# Shaping a minibinder for a bacterial hydrolase-family protein

The target is a phospholipase/carboxylesterase/thioesterase domain-containing protein from the Terrabacteria group.

Target sequence: MPTLSLVHITQPPRKALQTASPLLLLLHGVGSHEGDLVQLAPFLDGRFFVISARAPVTLAPGMYAWFEVQLDPVRPIINPQQAESSRIRLVGFIDEAIETYRLDPSRVYLMGFSQGAIMSLSVALTRPEKVAGIVAMSGRILPEIAPMIASPKALRGLPIFVAHGTEDQILPVHHGRAARDLLQRLPVALT

Starting minibinder: MSKSELKKFTRKIIEFFRKFHKDDDDEDKEDEEEKEETEEKLAEQLSKIIKRNSFLSAFVLFFFN

Here is the predicted structure of the unmutated complex.
């Protein structure tokens, strides 16, 4: 396995194409690892080249995060420097993966849960030219990215699927509603 | 989330990604029974992942702060 800027697992397409494969990049949640979401791959479209990336912050052996979070009675407090570093690293990693695995740069998709959904939104909204669409499950939009959100022209029509389950004890459903409200004011193709 | 709601959510995810492969759609056609089994397995895995990650989030906030 080639050494890229993030530890990762690959699952090549089950249905190989004659053209460069689309990328599905999976981004796990806080305290998890690259082996979690990759379990979905057998049941998703077999034409994807699937990559599941490990977040760069080690909380403990086998437990990783895109950024550290502190407990707060009102709202979890995040480390904004780590979140920004992870955003930049993910953008670079996408380019590395396309080059290394010879993937189609026009068909890059992110699918993330919790912190991974937060990172999916952060990448898509600030660098929409890097992705063709995202699925963000139980995420939110960090206020720290607001100055870097791309122009309406660059965001126009970008497919974004947002979902938030009521079973999420840490990220209550109001975070999904707030993300949807903000996204509705942008010219993305929100699902 | 009810089983019905989870199935609808799962189908929406599948449809979201399938739209971006329409230039290849004639190559990989499954019958209805095989398609339904795949959707059920995906929904089952999504349910497990959601529950596990909700627990992990609570665990991290409680024990690492």
């Amino acid at each position: 396995m080639p050494t890229l800027s993030l530890v990762h697992i690959t699952q090549p397409p089950r249905k190989a194409l004659q053209t460069a494969s689309p990328l599905l990049l999976l981004l796990h949640g806080v305290g998890s690892h690259e082996g979690d979401l990759v379990q979905l791959a057998p049941f998703l479209d077999g034409r994807f080249f699937v990559i599941s990336a490990r977040a760069p912050v080690t909380l403990a052996p086998g437990m990783y995060a895109w950024f550290e979070v502190q407990l707060d009675p009102v709202r979890p407090i995040i480390n904004p420097q780590q979140a920004e570093s992870s955003r930049i690293r993910l953008v670079g990693f996408i380019d590395e993966a396309i080059e290394t695995y010879r993937l189609d740069p026009s068909r890059v998709y992110l699918m993330g849960f919790s912190q991974g959904a937060i990172m999916s939104l952060s990448v898509a909204l600030t660098r929409p030219e890097k992705v063709a669409g995202i699925v963000a499950m139980s995420g939110r939009i960090l206020p720290e990215i607001a100055p870097m959100i791309a122009s309406p022209k660059a965001l126009r029509g970008l497919p974004i699927f947002v979902a938030h389950g009521t079973e999420d004890q840490i990220l209550p459903v109001h975070h999904g509603r707030a993300a949807r409200d903000l996204l509705q004011r942008l010219p993305v193709a929100l699902t | 989330m009810s089983k019905s709601e989870l199935k609808k959510f799962t189908r929406k995810i599948i449809e979201f990604f399938r739209k971006f492969h329409k230039d290849d759609d004639d190559e990989d056609k499954e019958d209805e029974e095989e398609k339904e089994e795949t959707e059920e397995k995906l929904a089952e895995q999504l349910s497990k992942i959601i529950k596990r990650n909700s627990f992990l989030s609570a665990f991290v906030l409680f024990f690492f702060n």

Every structure and binding effect here is computed rather than measured.

## The two helices

Problem: Round 1 mutates binder arginine 52 to leucine, leucine 56 to serine and phenylalanine 64 to methionine. The originals respectively salt-bridge target Asp36 and touch Ser32 and Met63. Could this weaken the interaction?

Solution: Yes, predicted binding weakens, so the starting design stays. Met64 keeps its partner, but Leu52 loses steady contact and Ser56 only grazes the target. Losing both the bridge and the packing may explain it.

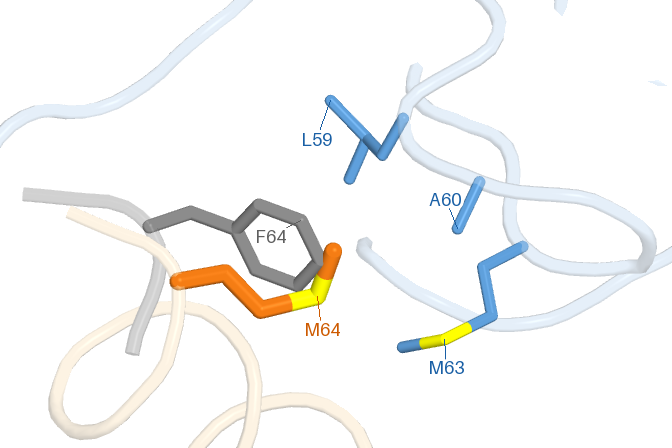
Phenylalanine 64 (gray) to methionine (orange), beside target Leu59, Ala60 and Met63 (blue). Throughout, dashed lines are the polar contacts of just the one model drawn; the text follows the consensus of the predictions, so the two can differ.

Problem: Round 2 changes phenylalanine 20 to tyrosine and arginine 52 to tyrosine. Phe20 rests on target Tyr109 and Pro159, and Arg52 pairs with target Asp36. Does binding go down?

Solution: No, it is predicted to stay level, and neither mutation is kept. Tyr20 retains target Pro159, while Tyr52 leans on target Asp36, perhaps offsetting the lost bridge.

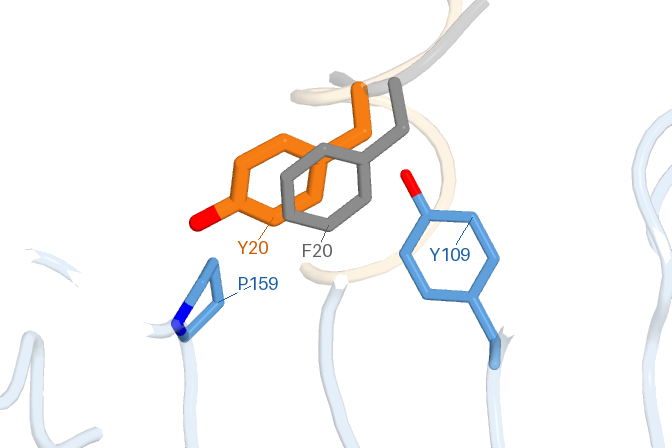
Phenylalanine 20 to tyrosine, with target Tyr109 and Pro159.

Problem: Round 3 tries aspartate 24 to proline, serine 57 to isoleucine and leucine 61 to phenylalanine. Asp24 skims the target, Ser57 meets target Ile170, and Leu61 meets target Val69, Leu71 and Ile170. Does the grip weaken or strengthen?

Solution: Neither, by prediction, so the starting design stands. Pro24 makes no steady contact, and the larger Ile57 and Phe61 find only the same partners.

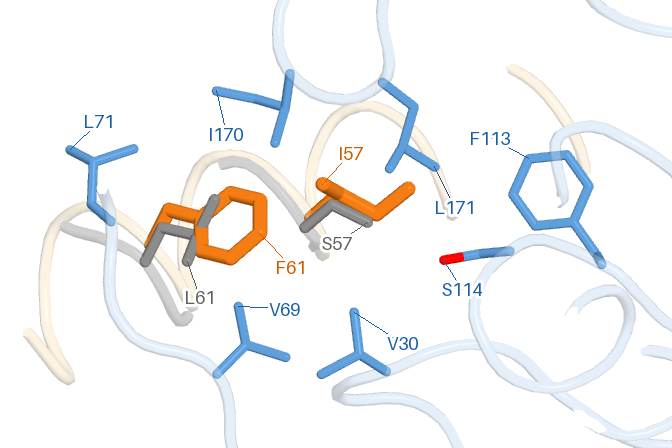
Leucine 61 to phenylalanine and serine 57 to isoleucine, near target Val69, Leu71 and Ile170.

Problem: Round 4 changes phenylalanine 20 to glutamine, leucine 46 to glycine and leucine 56 to phenylalanine. Phe20 touches target Tyr109 and Pro159; the leucines touch target Leu40 and Ser32. Could this weaken the interaction?

Solution: Yes, predicted binding falls sharply, and the set is dropped. No reliable pose emerges, so contacts cannot explain it, though glycine may destabilize the second helix.

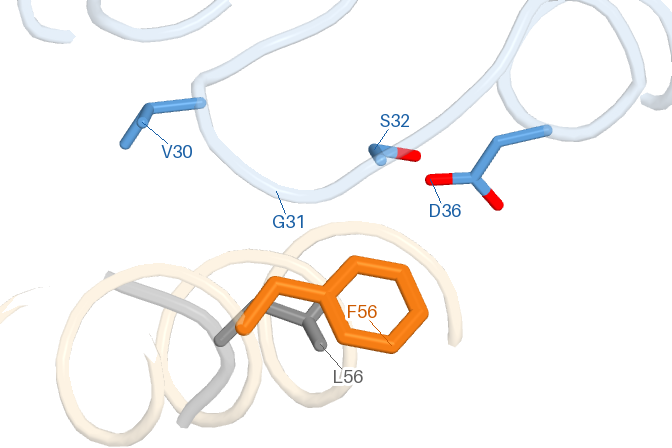
Leucine 56 to phenylalanine, near target Val30, Ser32 and Asp36.

Problem: Round 5 mutates phenylalanine 9 to arginine, lysine 12 to arginine and phenylalanine 20 to tyrosine. Phe9 touches target Met137, Phe161 and Ala163, Lys12 shares Phe161, and Phe20 meets target Tyr109 and Pro159. Does binding go down?

Solution: No, predicted binding goes up, and all three carry forward. Arg9 keeps target Ala163, Arg12 keeps target Phe161, and Tyr20 makes a backbone hydrogen bond with target Tyr109. That bond may help, but Tyr20 also appeared in the neutral round 2, so no mutation earns sole credit.

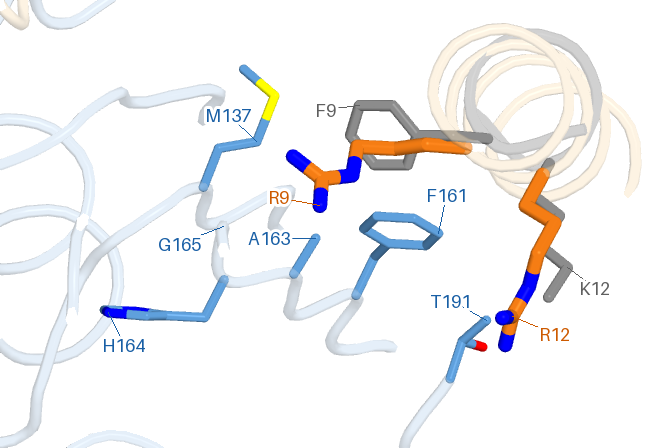
Phenylalanine 9 to arginine and lysine 12 to arginine, with target Met137, Phe161 and Ala163.

## The hydrophobic face

Problem: Round 6 tries isoleucine 13 to phenylalanine, isoleucine 49 to valine and phenylalanine 59 to histidine. Ile13 touches target Phe161, Ile49 target Leu37 and Leu40, and Phe59 target Met63. Is the grip weaker or stronger?

Solution: Much weaker in the prediction, so none is kept. Phe13 reaches more partners and Val49 keeps its own, but His59 disengages and binder Arg9 and Arg12 lose their packing. The ring at 13 may displace the first helix.

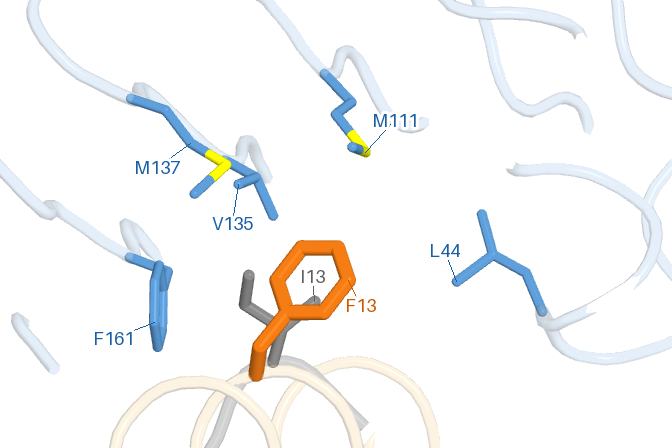
Isoleucine 13 to phenylalanine, among target Leu44, Met111, Val135 and Phe161.

Problem: Round 7 changes arginine 9 to proline, lysine 22 to leucine and leucine 42 to valine. Arg9 touches target Ala163, Lys22 brushes target Arg47, and Leu42 contacts target Leu40, Phe43 and Leu44. Could this weaken the interaction?

Solution: Yes, a large predicted loss rules the set out. Leu22 gains packing, but Val42 reaches only target Phe43 and Pro9 hardly makes contact. Proline probably disturbs the helix, and valine seems too short.

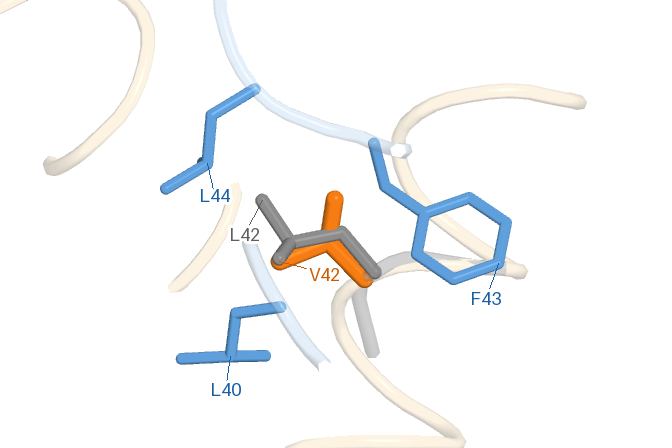
Leucine 42 to valine, with target Leu40, Phe43 and Leu44.

Problem: Round 8 mutates phenylalanine 16 to glycine, arginine 52 to leucine and leucine 61 to valine. Phe16 covers target Ile134, Val135 and Pro159 through Phe161; Arg52 and Leu61 meet target Asp36 and Val69. Does binding go down?

Solution: Yes, steeply by prediction, and the variant is discarded without a trustworthy pose. Removing the ring from those hydrophobic target strands is a plausible cause.

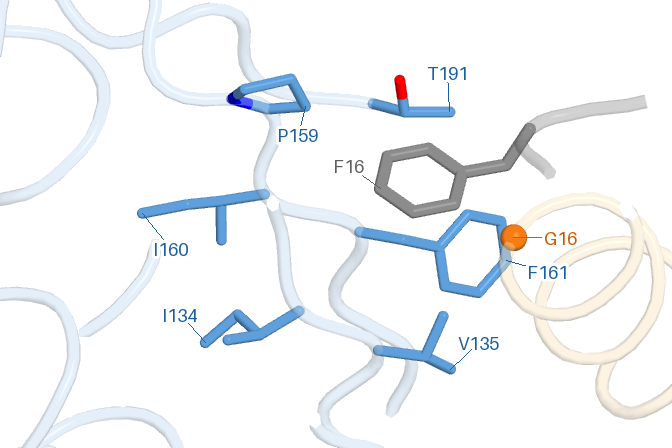
Phenylalanine 16 to glycine, laid onto the earlier pose beside target Ile134, Val135 and Phe161.

## The loop and the target's strands

Problem: Round 9 tries lysine 22 to proline and aspartate 23 to proline in the binder's connecting loop. Lys22 brushes target Arg47, and Asp23 salt-bridges target Arg107. Does the grip weaken or strengthen?

Solution: The computed grip strengthens, making this the best design so far. Pro22 forms a backbone hydrogen bond with target Arg47, which Pro23 only grazes. The prolines may stiffen the loop enough to outweigh the lost bridge.

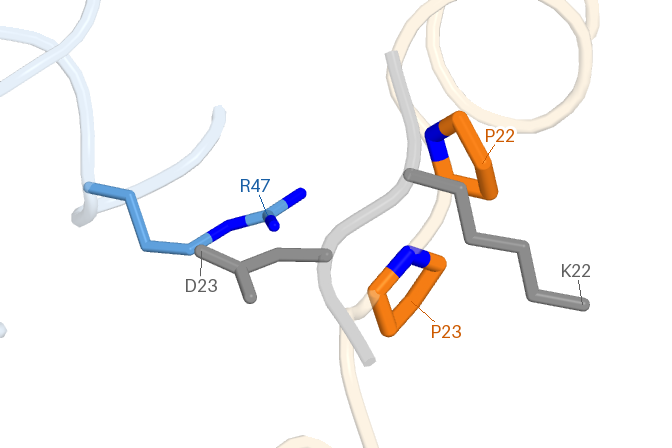
Lysine 22 to proline and aspartate 23 to proline near target Arg47, with the old binder laid onto the new pose.

Problem: Round 10 changes arginine 9 to lysine, arginine 12 to tyrosine and aspartate 28 to asparagine. The arginines touch target Ala163 and Phe161; Asp28 salt-bridges target Lys15. Could this weaken the interaction?

Solution: Yes, predicted binding is far weaker, and nothing carries forward. Lys9 and Tyr12 keep the same partners, while Asn28 loses the bridge. These modest changes do not fully explain the drop.

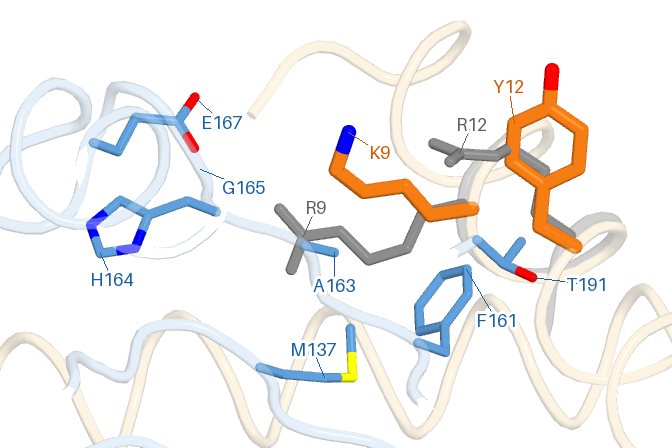
Arginine 9 to lysine and arginine 12 to tyrosine, near target Phe161, Ala163 and Glu167.

Problem: Round 11 mutates phenylalanine 16 to valine, leucine 56 to tryptophan and phenylalanine 64 to glycine. The originals touch the target's strands around Val135, its Ser32 and its Leu59, respectively. Does binding go down?

Solution: Yes, predicted binding drops heavily, with no dependable pose, and the set is rejected. Val16 may underfill its site, or Trp56 may crowd its own.

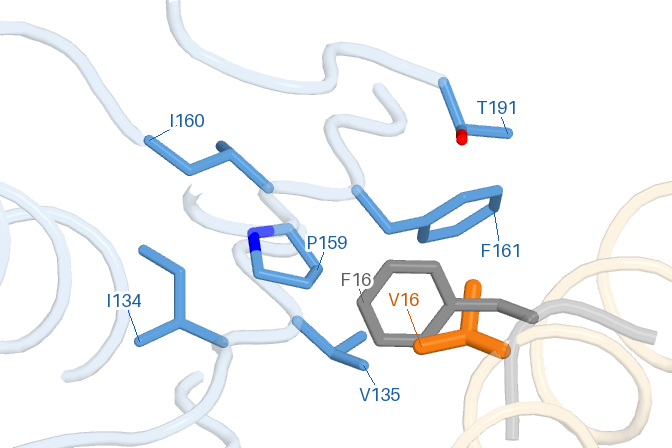
Phenylalanine 16 to valine, with target Val135, Pro159 and Phe161.

Problem: Round 12 tries phenylalanine 16 to tryptophan, histidine 21 to phenylalanine and serine 57 to isoleucine. Phe16 covers those same strands, His21 meets target Pro22, Asp45, Arg47, Phe48 and Tyr109, and Ser57 skims target Val30, Ser114 and Ile170. Is the grip weaker or stronger?

Solution: Stronger by prediction, and all three join the best design so far. Trp16 extends to target Tyr109, Gly133 and Thr191, Phe21 keeps histidine's contacts, and Ile57 settles against target Val30 and Ile170. Broader nonpolar coverage probably helps, though no mutation is tested alone.

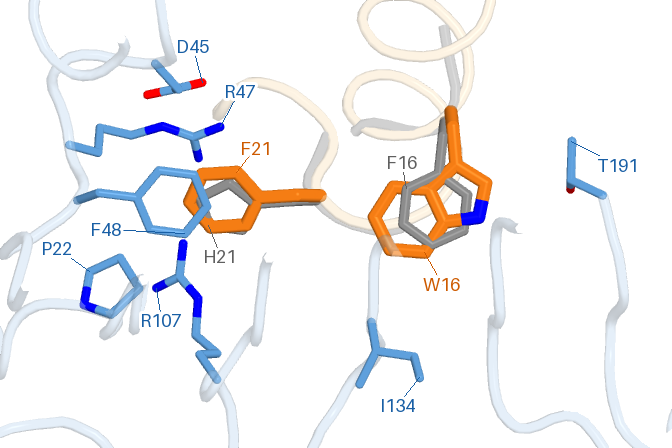
Phenylalanine 16 to tryptophan and histidine 21 to phenylalanine, near target Arg47, Phe48, Ile134 and Thr191.

## Around target Phe43

Problem: Round 13 changes leucine 42 to phenylalanine and arginine 52 to tyrosine. Leu42 touches target Leu40, Phe43 and Leu44; Arg52 bridges to target Asp36. Could this weaken the interaction?

Solution: Unlikely; predicted binding stays similar, and neither is adopted. Phe42 keeps leucine's partners, and Tyr52 again trades the bridge for packing, apparently an even exchange.

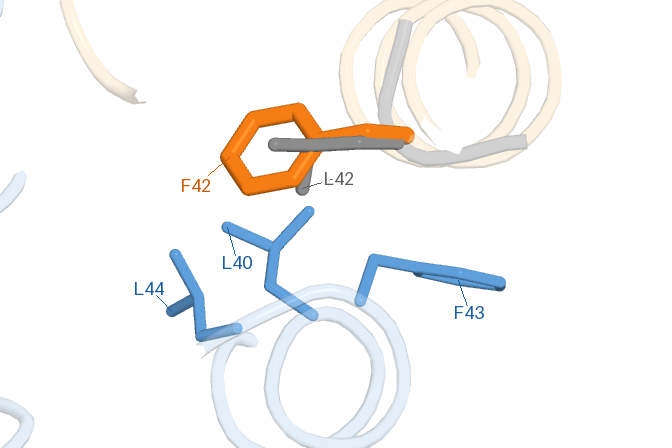
Leucine 42 to phenylalanine, with target Leu40, Phe43 and Leu44.

Problem: Round 14 combines leucine 42 to phenylalanine, at that same patch, with alanine 58 to histidine and phenylalanine 62 to leucine. Ala58 grazes target Ile170, and Phe62 rests on target Leu71. Does binding go down?

Solution: No, computed binding stays level, and the set is left behind. His58 packs against target Ile170 while Leu62 loses contact, changes that may cancel.

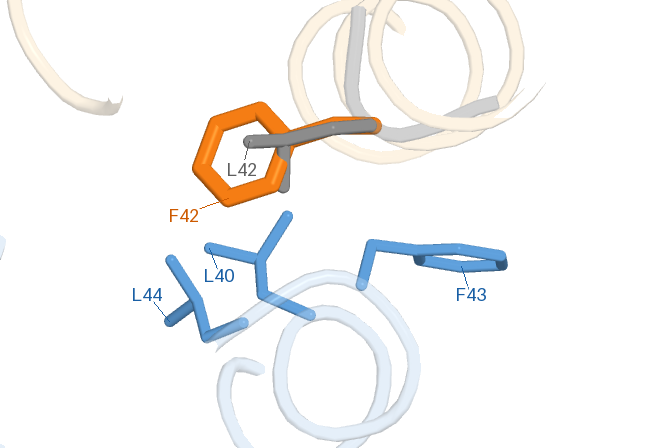
Leucine 42 to phenylalanine, beside target Leu40, Phe43 and Leu44.

Problem: Round 15 tries threonine 38 to leucine, leucine 42 to phenylalanine and alanine 58 to histidine. Thr38 and Leu42 share target Phe43, and Ala58 brushes target Ile170. Does the grip weaken or strengthen?

Solution: Neither; the predicted grip is essentially unchanged, so none is kept. Leu38 and Phe42 retain the old partners, while His58 gains target Ile170 as binder Ile57 loses it, suggesting little net gain.

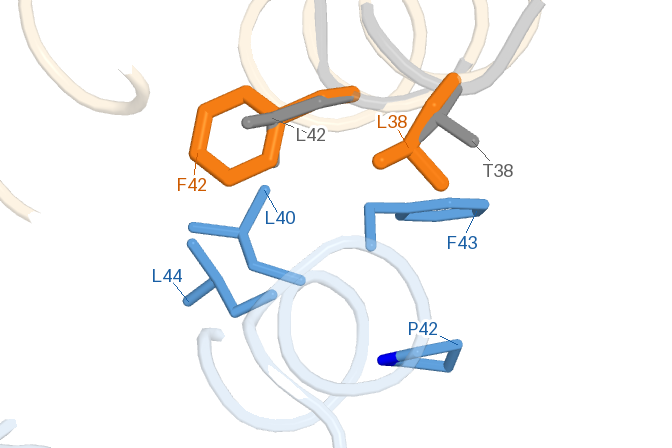
Leucine 42 to phenylalanine and threonine 38 to leucine, around target Leu40, Phe43 and Leu44.

## What this target wants

The overall best design comes from round 12 and includes the mutations of rounds 5 and 9. It is predicted to bind far better than the start, with a confidently modelled interface.

Final sequence: MSKSELKKRTRRIIEWFRKYFPPDDDEDKEDEEEKEETEEKLAEQLSKIIKRNSFLIAFVLFFFN

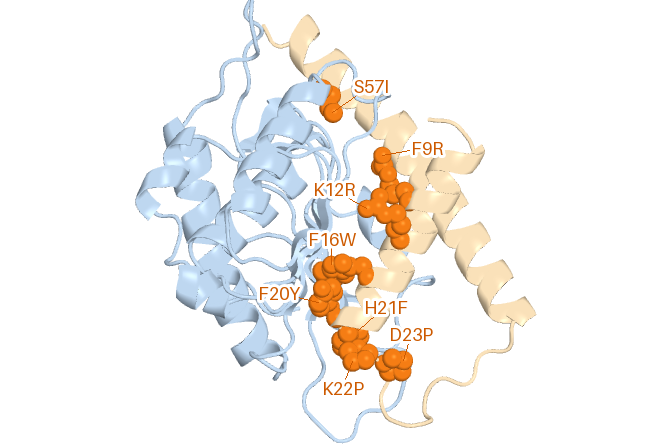
The final complex, with the target pale blue, the binder pale orange and side chains that differ from the start as orange spheres.

The predictions favor large aromatics along the binder's first helix and just beyond it. Trp16, Phe17 and Tyr20 cover the target strands around Tyr109, Val135 and Pro159, and Phe21 sits against target Arg47 and Phe48. They also favor arginines at binder positions 9 and 12, with Arg9 salt-bridging target Glu167 in the final model, plus isoleucine at 13 and prolines at 22 and 23.

On the second helix, the favored design uses nonpolar side chains: Leu42 and Ile49 around target Leu40, Ile57 against target Val30 and Ile170, and Phe59 on target Met63. Binder Arg52 and Asn53 supply polar partners for target Asp36. Tyrosine at 52 and phenylalanine at 42 appear tolerated, without a predicted gain.

The predictions disfavor sets that shrink binder positions 16 or 42, put glycine or proline within a helix, enlarge Ile13, replace Leu56 or remove the charge of Asp28. Each of those mutations came with others, so they are cautions rather than isolated effects.